Reading a nanobody interface on a DUF1048 protein

The target is a DUF1048 domain-containing protein from Paenibacillus, possibly just one domain of it: MSINDIIVGKKKWRAHVSRVKALPQDYQIVYKEIQKYLFKVGTVELTDWTGLLSGIIDLFEEGAVLGKGVFEVTGSDVAAFCDDLIKDSNT

The starting binder is a nanobody: QVQLQESGGGLVQAGGSLRLSCAASGTIKSIKSMGWYRQAPGKERELVAGIYGKKVTLYADSVKGRFTISRDNAKNTVYLQMNSLKPEDTAVYYCAVGRGFSLFGPPPDKYWGQGTQVTVSS

A model of the two together, with the target as the first chain:
């Protein structure tokens, strides 16, 4: 991991945090649970984590713009939502 | 690098149905999301429906319950079944595809079709 990789990763992390804080509170709560879940399953490389989380933030922003509650986006089983997206990311 | 071929638009009476299709070709391995936007004259382009991965769908409130998005991954084709059409649905409908689980963003992360006119008359 190069110094440039660390700087880019830290900048992307700050951007993700800022975008999540701008979401409605229900989305913020579920995003934190998604982060915990992804860490727990332990199968996603750091680069894949950043891409998957960025995609989830994009999707949450789209849902929020459309006036959807977070569970209208994820469904009631958030772990299943994550599992489906992990499978789709790997294909 | 991605080419989109749209079809299925046209003129229909209120209460009628249309089915839009959009086939993607080219460098399609990175496409994770597909969907439809529409733009009526003098209005901004708006998301109508998106499908993200295989199962996650979002609909604009104005079309929920009337429109259904689906995707055939083997053909890399997205469909929009439009039922109970209203004059307010009149617009150019644009197929969109995206890398990752988002239909927002500029190229190369998102590609647009040329658009197909849907006109709903009373």
């Amino acid at each position: 991991m190069s110094i440039n990789d660390i700087i880019v990763g830290k900048k992307k992390w700050r951007a993700h945090v800022s975008r999540v804080k701008a979401l409605p509170q229900d989305y913020q709560i579920v995003y934190k649970e998604i982060q915990k879940y992804l860490f727990k399953v332990g199968t996603v490389e750091l680069t894949d984590w950043t891409g998957l989380l960025s995609g989830i933030i994009d999707l949450f922003e789209e849902g929020a713009v459309l006036g959807k509650g977070v569970f209208e986006v994820t469904g009631s089983d958030v772990a299943a939502f994550c599992d489906d997206l992990i499978k789709d990311s790997n294909t | 690098q991605v080419q989109l071929q749209e079809s299925g638009g046209g003129l229909v009476q209120a209460g009628g149905s249309l089915r839009l299709s959009c086939a993607a070709s080219g460098t399609i391995k990175s496409i994770k999301s597909m969907g439809w936007y529409r733009q009526a004259p003098g209005k901004e382009r708006e998301l109508v429906a998106g499908i993200y991965g295989k199962k996650v769908t979002l609909y604009a409130d104005s079309v929920k319950g009337r429109f259904t998005i689906s995707r055939d991954n083997a053909k890399n084709t997205v469909y929009l079944q439009m039922n109970s059409l209203k004059p307010e649905d009149t617009a150019v409908y644009y197929c969109a595809v995206g890398r990752g689980f988002s239909l927002f963003g500029p190229p190369p992360d998102k590609y647009w079709g040329q658009g197909t006119q849907v006109t709903v008359s009373s």

The site is mostly helical. It mixes the target's hydrophobic Leu59, Leu66, Val73, Phe81 and Leu85 with acidic Asp58, Glu62, Asp84 and Asp88, and the nanobody meets it mainly through CDR2 and CDR3. Numbering runs sequentially along each chain and follows no antibody scheme. All structures and outcomes here come from computation, not from experiment.

1. What happens when the binder takes Leu58Lys/Phe101Tyr/Leu103Phe? The variant ranks worse, and its pose changes. In CDR2, Lys58 trades packing on the target's Leu66 and Val73 for a salt bridge with target Asp58. In CDR3, Tyr101 shifts toward the target's Val44 and Asp48, while Phe103 loses the backbone hydrogen bond to target Glu62. The three effects cannot be separated.

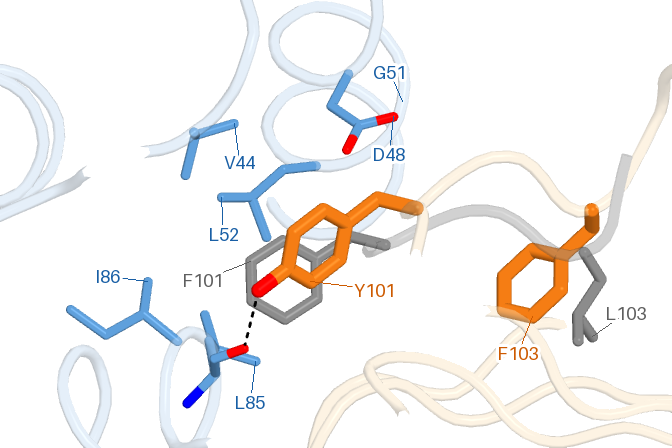
Phe101Tyr/Leu103Phe near target Val44, Asp48, Leu52 and Leu85, with the old binder laid onto the new pose, old side chains gray, new ones orange and target residues blue. Dashes in these pictures mark polar contacts in a single prediction; a bond that most other predictions lack is treated as absent in the text.

2. How does the starting design respond to Lys32Leu/Leu58Arg/Phe101Leu? It becomes a far poorer predicted binder, with no reliable placement on the target. Lys32 in CDR1 normally hydrogen-bonds to the backbone of target Asp88 and Thr91, which a leucine side chain cannot do. Two hydrophobic contacts change as well, so the cause is open.

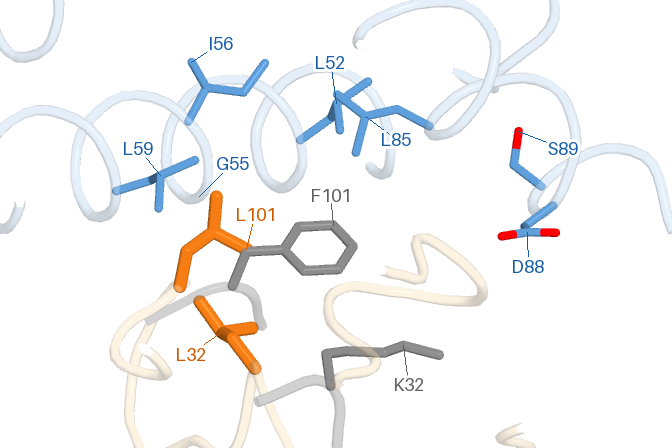
Phe101Leu/Lys32Leu with target Leu52, Leu85, Asp88 and Ser89.

3. What about Lys55Asn/Val56Trp/Ser102His? This variant ranks far worse and cannot be positioned with confidence. The original residues supply a salt bridge to target Asp84, packing on target Phe81 and a hydrogen bond to target Glu62, respectively. Tryptophan may be too bulky, but it is not tested alone.

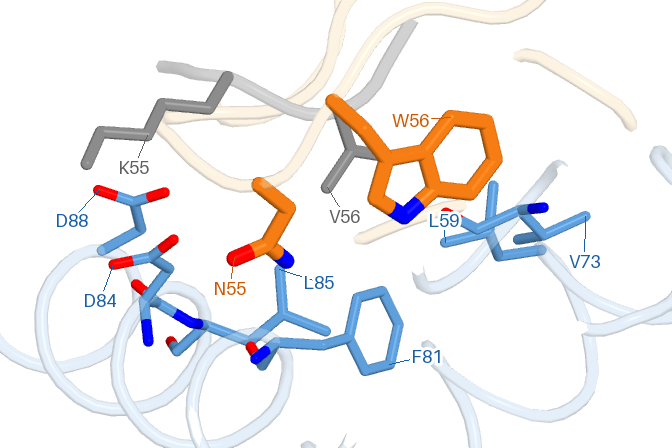
Val56Trp/Lys55Asn laid onto the earlier design's pose, near target Phe81 and Asp84.

4. Does Leu58Val alone make a difference? It is predicted to be very harmful, leaving no dependable pose. Valine is still hydrophobic, but it is shorter and branches closer to the backbone. The target's Leu66 and Val73 probably call for leucine's reach and shape as well as its nonpolar character.

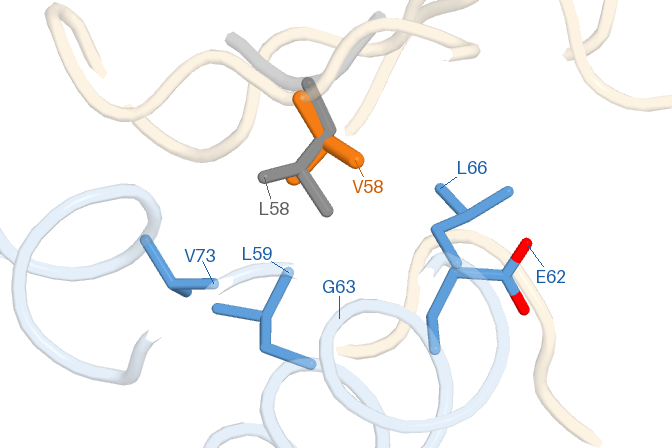
Leu58Val with target Leu59, Leu66 and Val73.

5. Where does Lys54Arg/Phe101Tyr/Ser102Arg lead? The variant is a better predicted binder and becomes the best design so far. Arg54 keeps the backbone hydrogen bond to target Asp88 and adds a salt bridge with target Asp84. Tyr101 still packs on the target's Gly55 and Leu85 and now hydrogen-bonds to Asp88. Arg102 swaps a hydrogen bond to target Glu62 for salt bridges with target Asp58 and Glu61. These pairings plausibly outweigh the like charges of nearby target Lys87 and Arg19, though no single replacement can claim the gain.

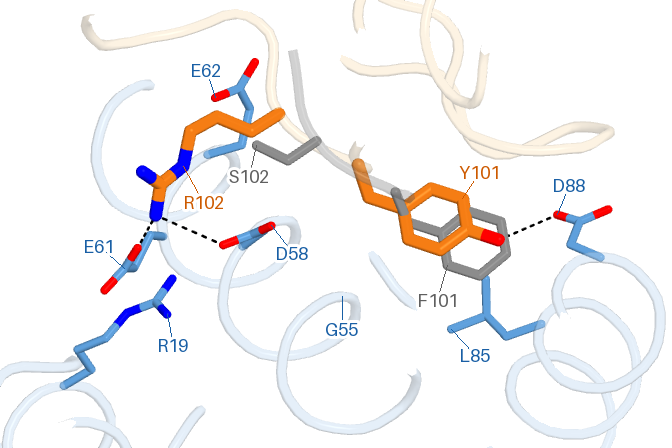
Phe101Tyr/Ser102Arg with target Arg19, Asp58, Glu61, Leu85 and Asp88.

6. With those three carried forward, how does Tyr52Arg in CDR2 fare? It ranks worse. Tyrosine packs on the target's Leu59 and Glu62 and hydrogen-bonds to the latter, whereas arginine keeps only the Leu59 contact. A positive charge near an acid does not guarantee a salt bridge.

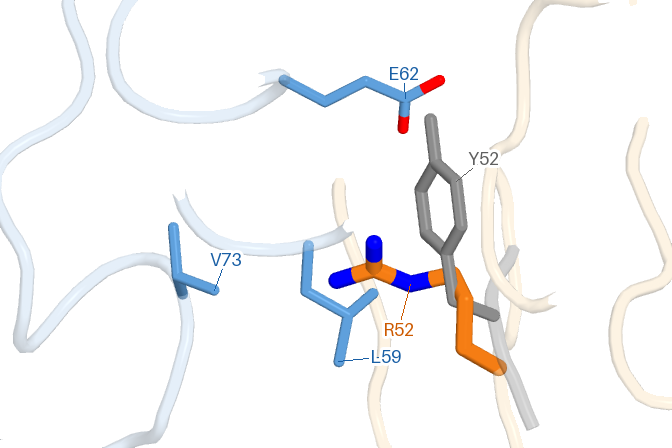
Tyr52Arg with target Leu59, Glu62 and Val73.

7. What follows from Tyr52Asp/Arg54Ser/Tyr59Phe? The variant is a much poorer predicted binder, with no trustworthy pose. Asp52 would put a negative charge near target Glu62, and Ser54 cannot make arginine's salt bridge to target Asp84. Either could contribute. Binder position 59 holds target Lys68 through its backbone, so its side chain is a less obvious suspect.

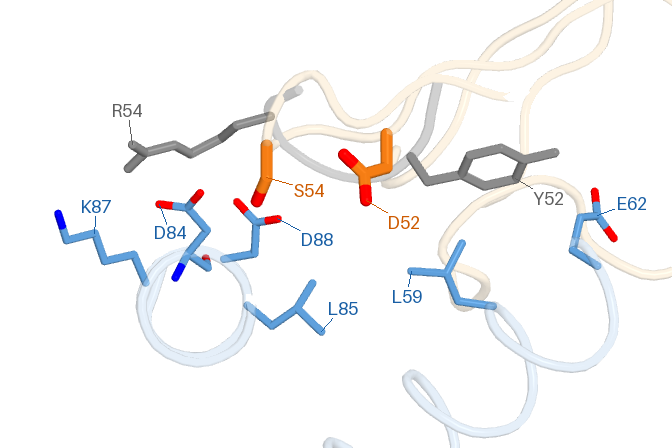
Arg54Ser/Tyr52Asp laid onto the earlier design's pose, near target Glu62, Asp84 and Asp88.

8. What does Tyr59Met do in CDR2? It is predicted to be harmless, with no gain, and is not kept. Methionine makes the same backbone hydrogen bond to target Lys68, which suggests that the ring contributes little here.

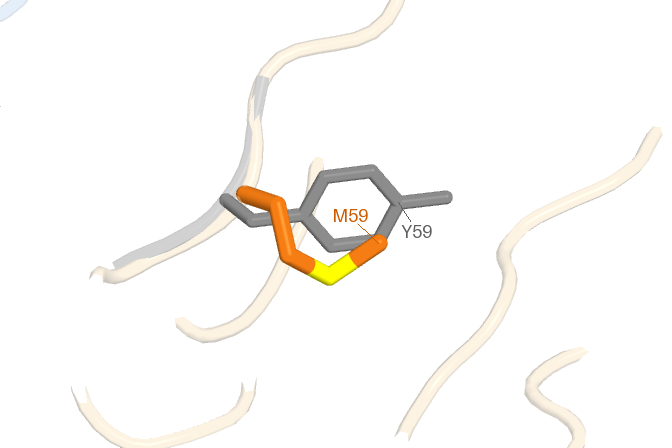
Tyr59Met, with no target residue near enough to draw.

9. Can Tyr52Gln stand in for the tyrosine? The variant ranks far worse. Glutamine still touches target Leu59 and hydrogen-bonds to target Glu62, but no longer packs against that glutamate. Nearby, the binder's Arg54 loses its salt bridge to target Asp84, and its Val56 leaves Leu59. The hydrogen bond alone seems insufficient.

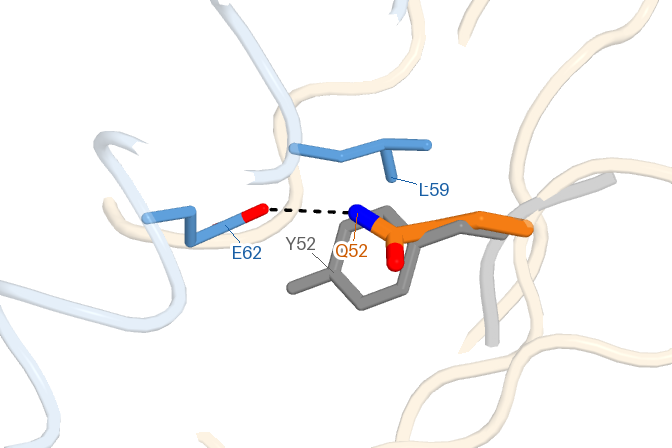
Tyr52Gln with target Leu59 and Glu62.

10. What comes of Gly100Arg in CDR3? It is predicted to be helpful, and this variant is now the best design so far. Glycine has no lasting target contact, while arginine packs on target Asp58 and takes over the salt bridge to it from the binder's Arg102. Arg102 still pairs with target Glu61. Giving each acid its own partner may explain the gain, despite target Arg19 lying close.

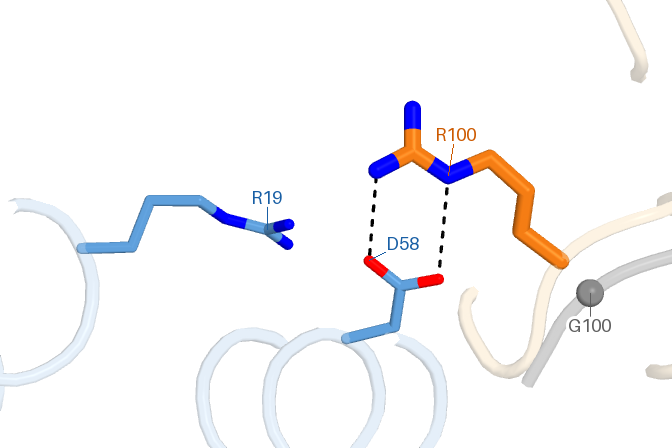
Gly100Arg with target Arg19 and Asp58.

11. With Arg100 in place, how does Lys55Ser compare? It ranks about the same and is not adopted. By now the CDR2 lysine only packs against target Asp84, without its original salt bridge. Serine just grazes that residue, so the contact appears dispensable.

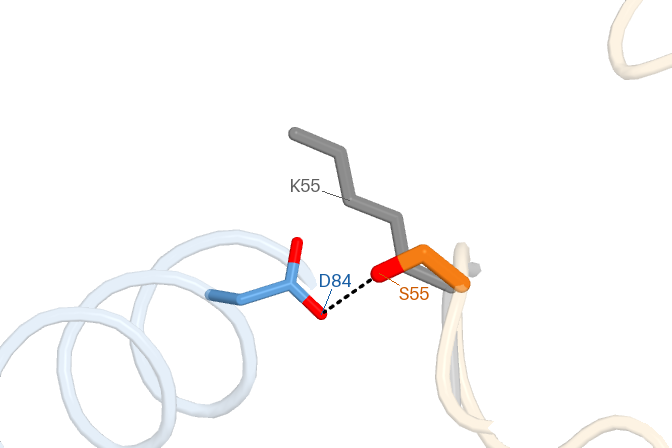
Lys55Ser with target Asp84.

12. Does Lys29Ser in CDR1 matter? The ranking is essentially unchanged, and the lysine stays. Neither side chain makes a persistent contact with the target, so there is probably little to win or lose.

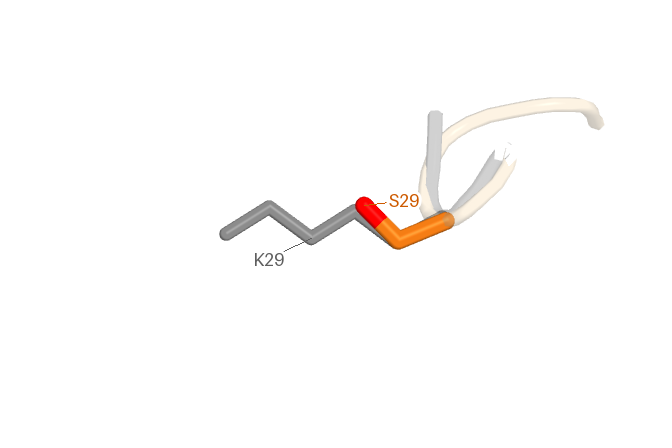
Lys29Ser, with no target residue within drawing range.

13. What is the effect of Lys55Ser/Val56Thr/Phe104Ala? Together they are predicted to be harmless, though none is carried forward. Ser55 again only brushes target Asp84. Thr56, similar to valine in shape, keeps target Leu59 but lets go of target Phe81. Ala104 in CDR3 gives up packing on the target's Glu62 and Val65 while retaining its backbone hydrogen bond to Glu62.

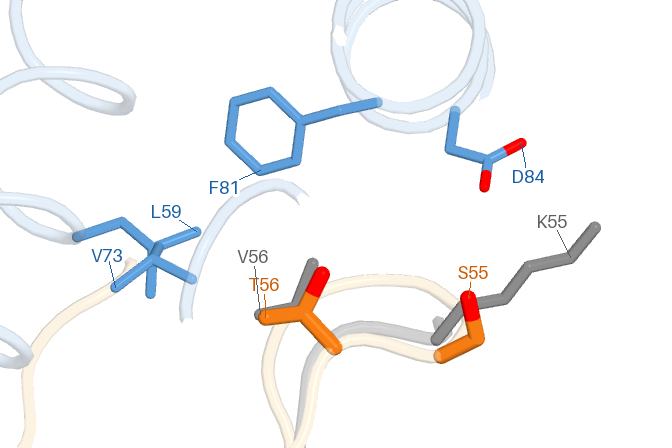
Val56Thr/Lys55Ser with target Leu59, Phe81 and Asp84.

14. And Gly53Asp/Val56Ala/Leu58Ser, all in CDR2? This ranks far worse, and no credible pose emerges. Asp53 brings a negative charge to a position that skims target Asp88. The other two replacements shrink the side chains covering the target's Leu59, Phe81, Leu66 and Val73. Losing Leu58 might be enough, given the valine result, but all three could contribute.

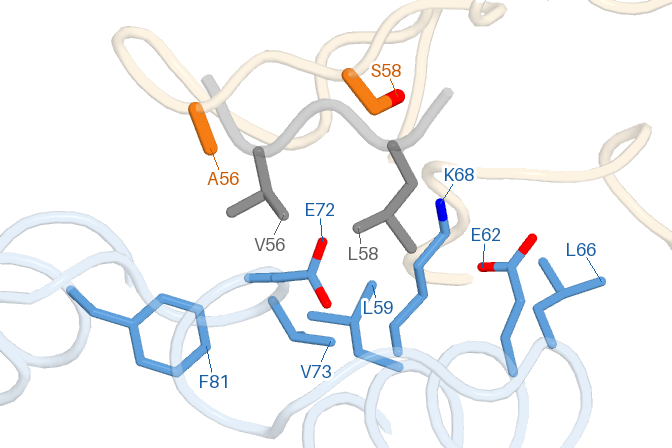
Leu58Ser/Val56Ala with target Leu59, Leu66, Val73 and Phe81.

15. How does Tyr52Leu perform? It gives a far poorer predicted binder. Leucine packs on target Leu59 but loses both the packing and the hydrogen bond at target Glu62. CDR3 is disturbed too: Tyr101 loses a backbone hydrogen bond with Leu59, and Arg102 switches from target Glu61 to target Asp58. Tyr52 may help to seat both loops.

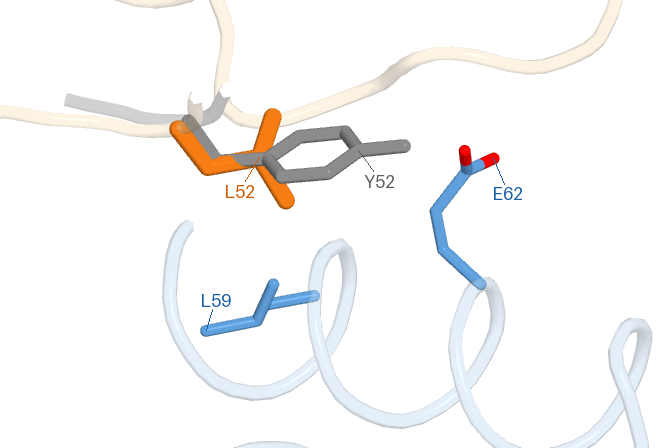
Tyr52Leu with target Leu59 and Glu62.

16. What results from Lys55Arg/Val56Thr/Arg100Gly? The variant ranks worse. Arg55 hardly reaches target Asp84, and Thr56 only skims the target's Leu59, Val73 and Phe81. Gly100 gives up target Asp58, whose salt bridge returns to the binder's Arg102. Undoing the helpful arginine is the likeliest cause, since Thr56 is tolerated in another combination, but it is not isolated here.

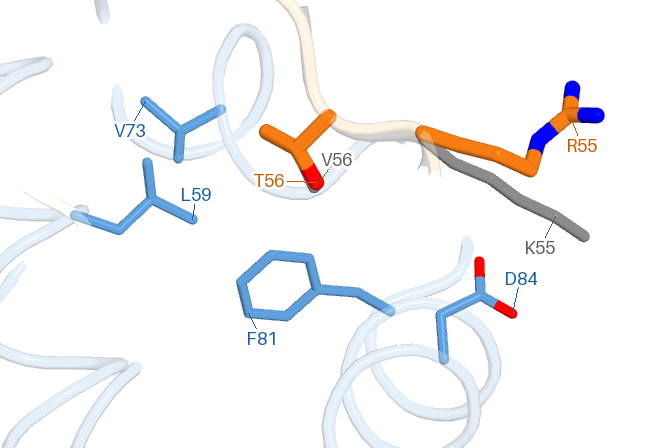
Val56Thr/Lys55Arg with target Leu59, Val73, Phe81 and Asp84.

17. How does Tyr52Phe/Arg54Ser/Leu103Arg turn out? It is predicted to be very harmful. Ser54 hydrogen-bonds to target Asp88 and Arg103 gains a salt bridge with target Glu62, but Phe52, lacking the hydroxyl, retains only target Leu59. The binder's Tyr101 also loses its hydrogen bonds to Leu59 and Asp88. This fits a need for the whole tyrosine at 52, although the other replacements may share the blame.

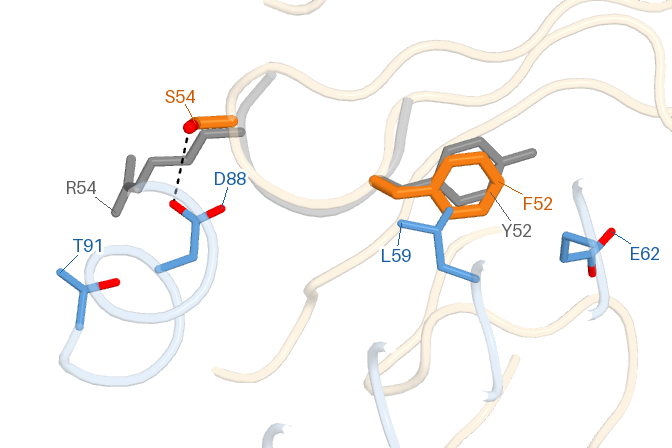
Arg54Ser/Tyr52Phe with target Leu59, Glu62 and Asp88.

18. What does Phe104Ala do by itself? It ranks about level with the best design so far and is not kept. The backbone hydrogen bond to target Glu62 survives, so the ring's packing on that residue and target Val65 seems to add little.

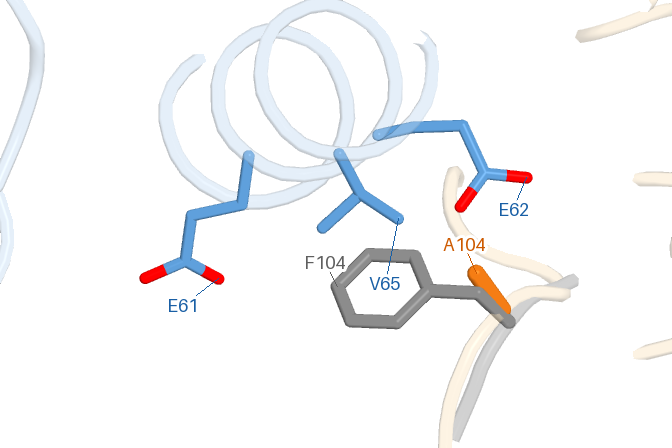
Phe104Ala with target Glu61, Glu62 and Val65.

The best design overall is variant 10, carrying Lys54Arg/Gly100Arg/Phe101Tyr/Ser102Arg. It ranks far better than the start, and its predicted interface is moderately confident: QVQLQESGGGLVQAGGSLRLSCAASGTIKSIKSMGWYRQAPGKERELVAGIYGRKVTLYADSVKGRFTISRDNAKNTVYLQMNSLKPEDTAVYYCAVGRRYRLFGPPPDKYWGQGTQVTVSS

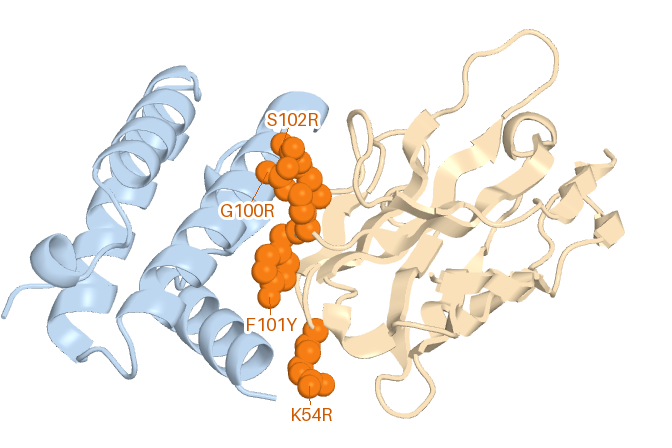
The final complex, with the target pale blue, the binder pale orange and side chains that differ from the start as orange spheres.

What does this target want from a binder? In CDR2, the predictions favor tyrosine at 52, with a ring to pack on the target's Leu59 and Glu62 and a hydroxyl to bond with the latter. They also favor leucine at 58, against the target's Leu66 and Val73. Every variant that changes either position ranks worse.

In CDR3, they favor arginines at 100 and 102, facing the target's Asp58 and Glu61, with Tyr101 between them packing on target Leu85 and bonding to target Asp88. Arg54 in CDR2 also rests on Asp88. Of these four replacements, only Arg100 is shown to help on its own.

Binder positions 59, 103 and 104 make backbone hydrogen bonds, and the framework's Asp61 and Lys64 pair with the target's Lys68 and Glu72, although those two salt bridges go untested. The side chains at binder positions 29, 55, 59 and 104 look adaptable, and 56 accepts valine or, in one combination, threonine. The predictions argue against shortening Leu58, against reducing Tyr52 to a merely polar or merely hydrophobic residue, and against adding positive charge at the cost of either one's packing.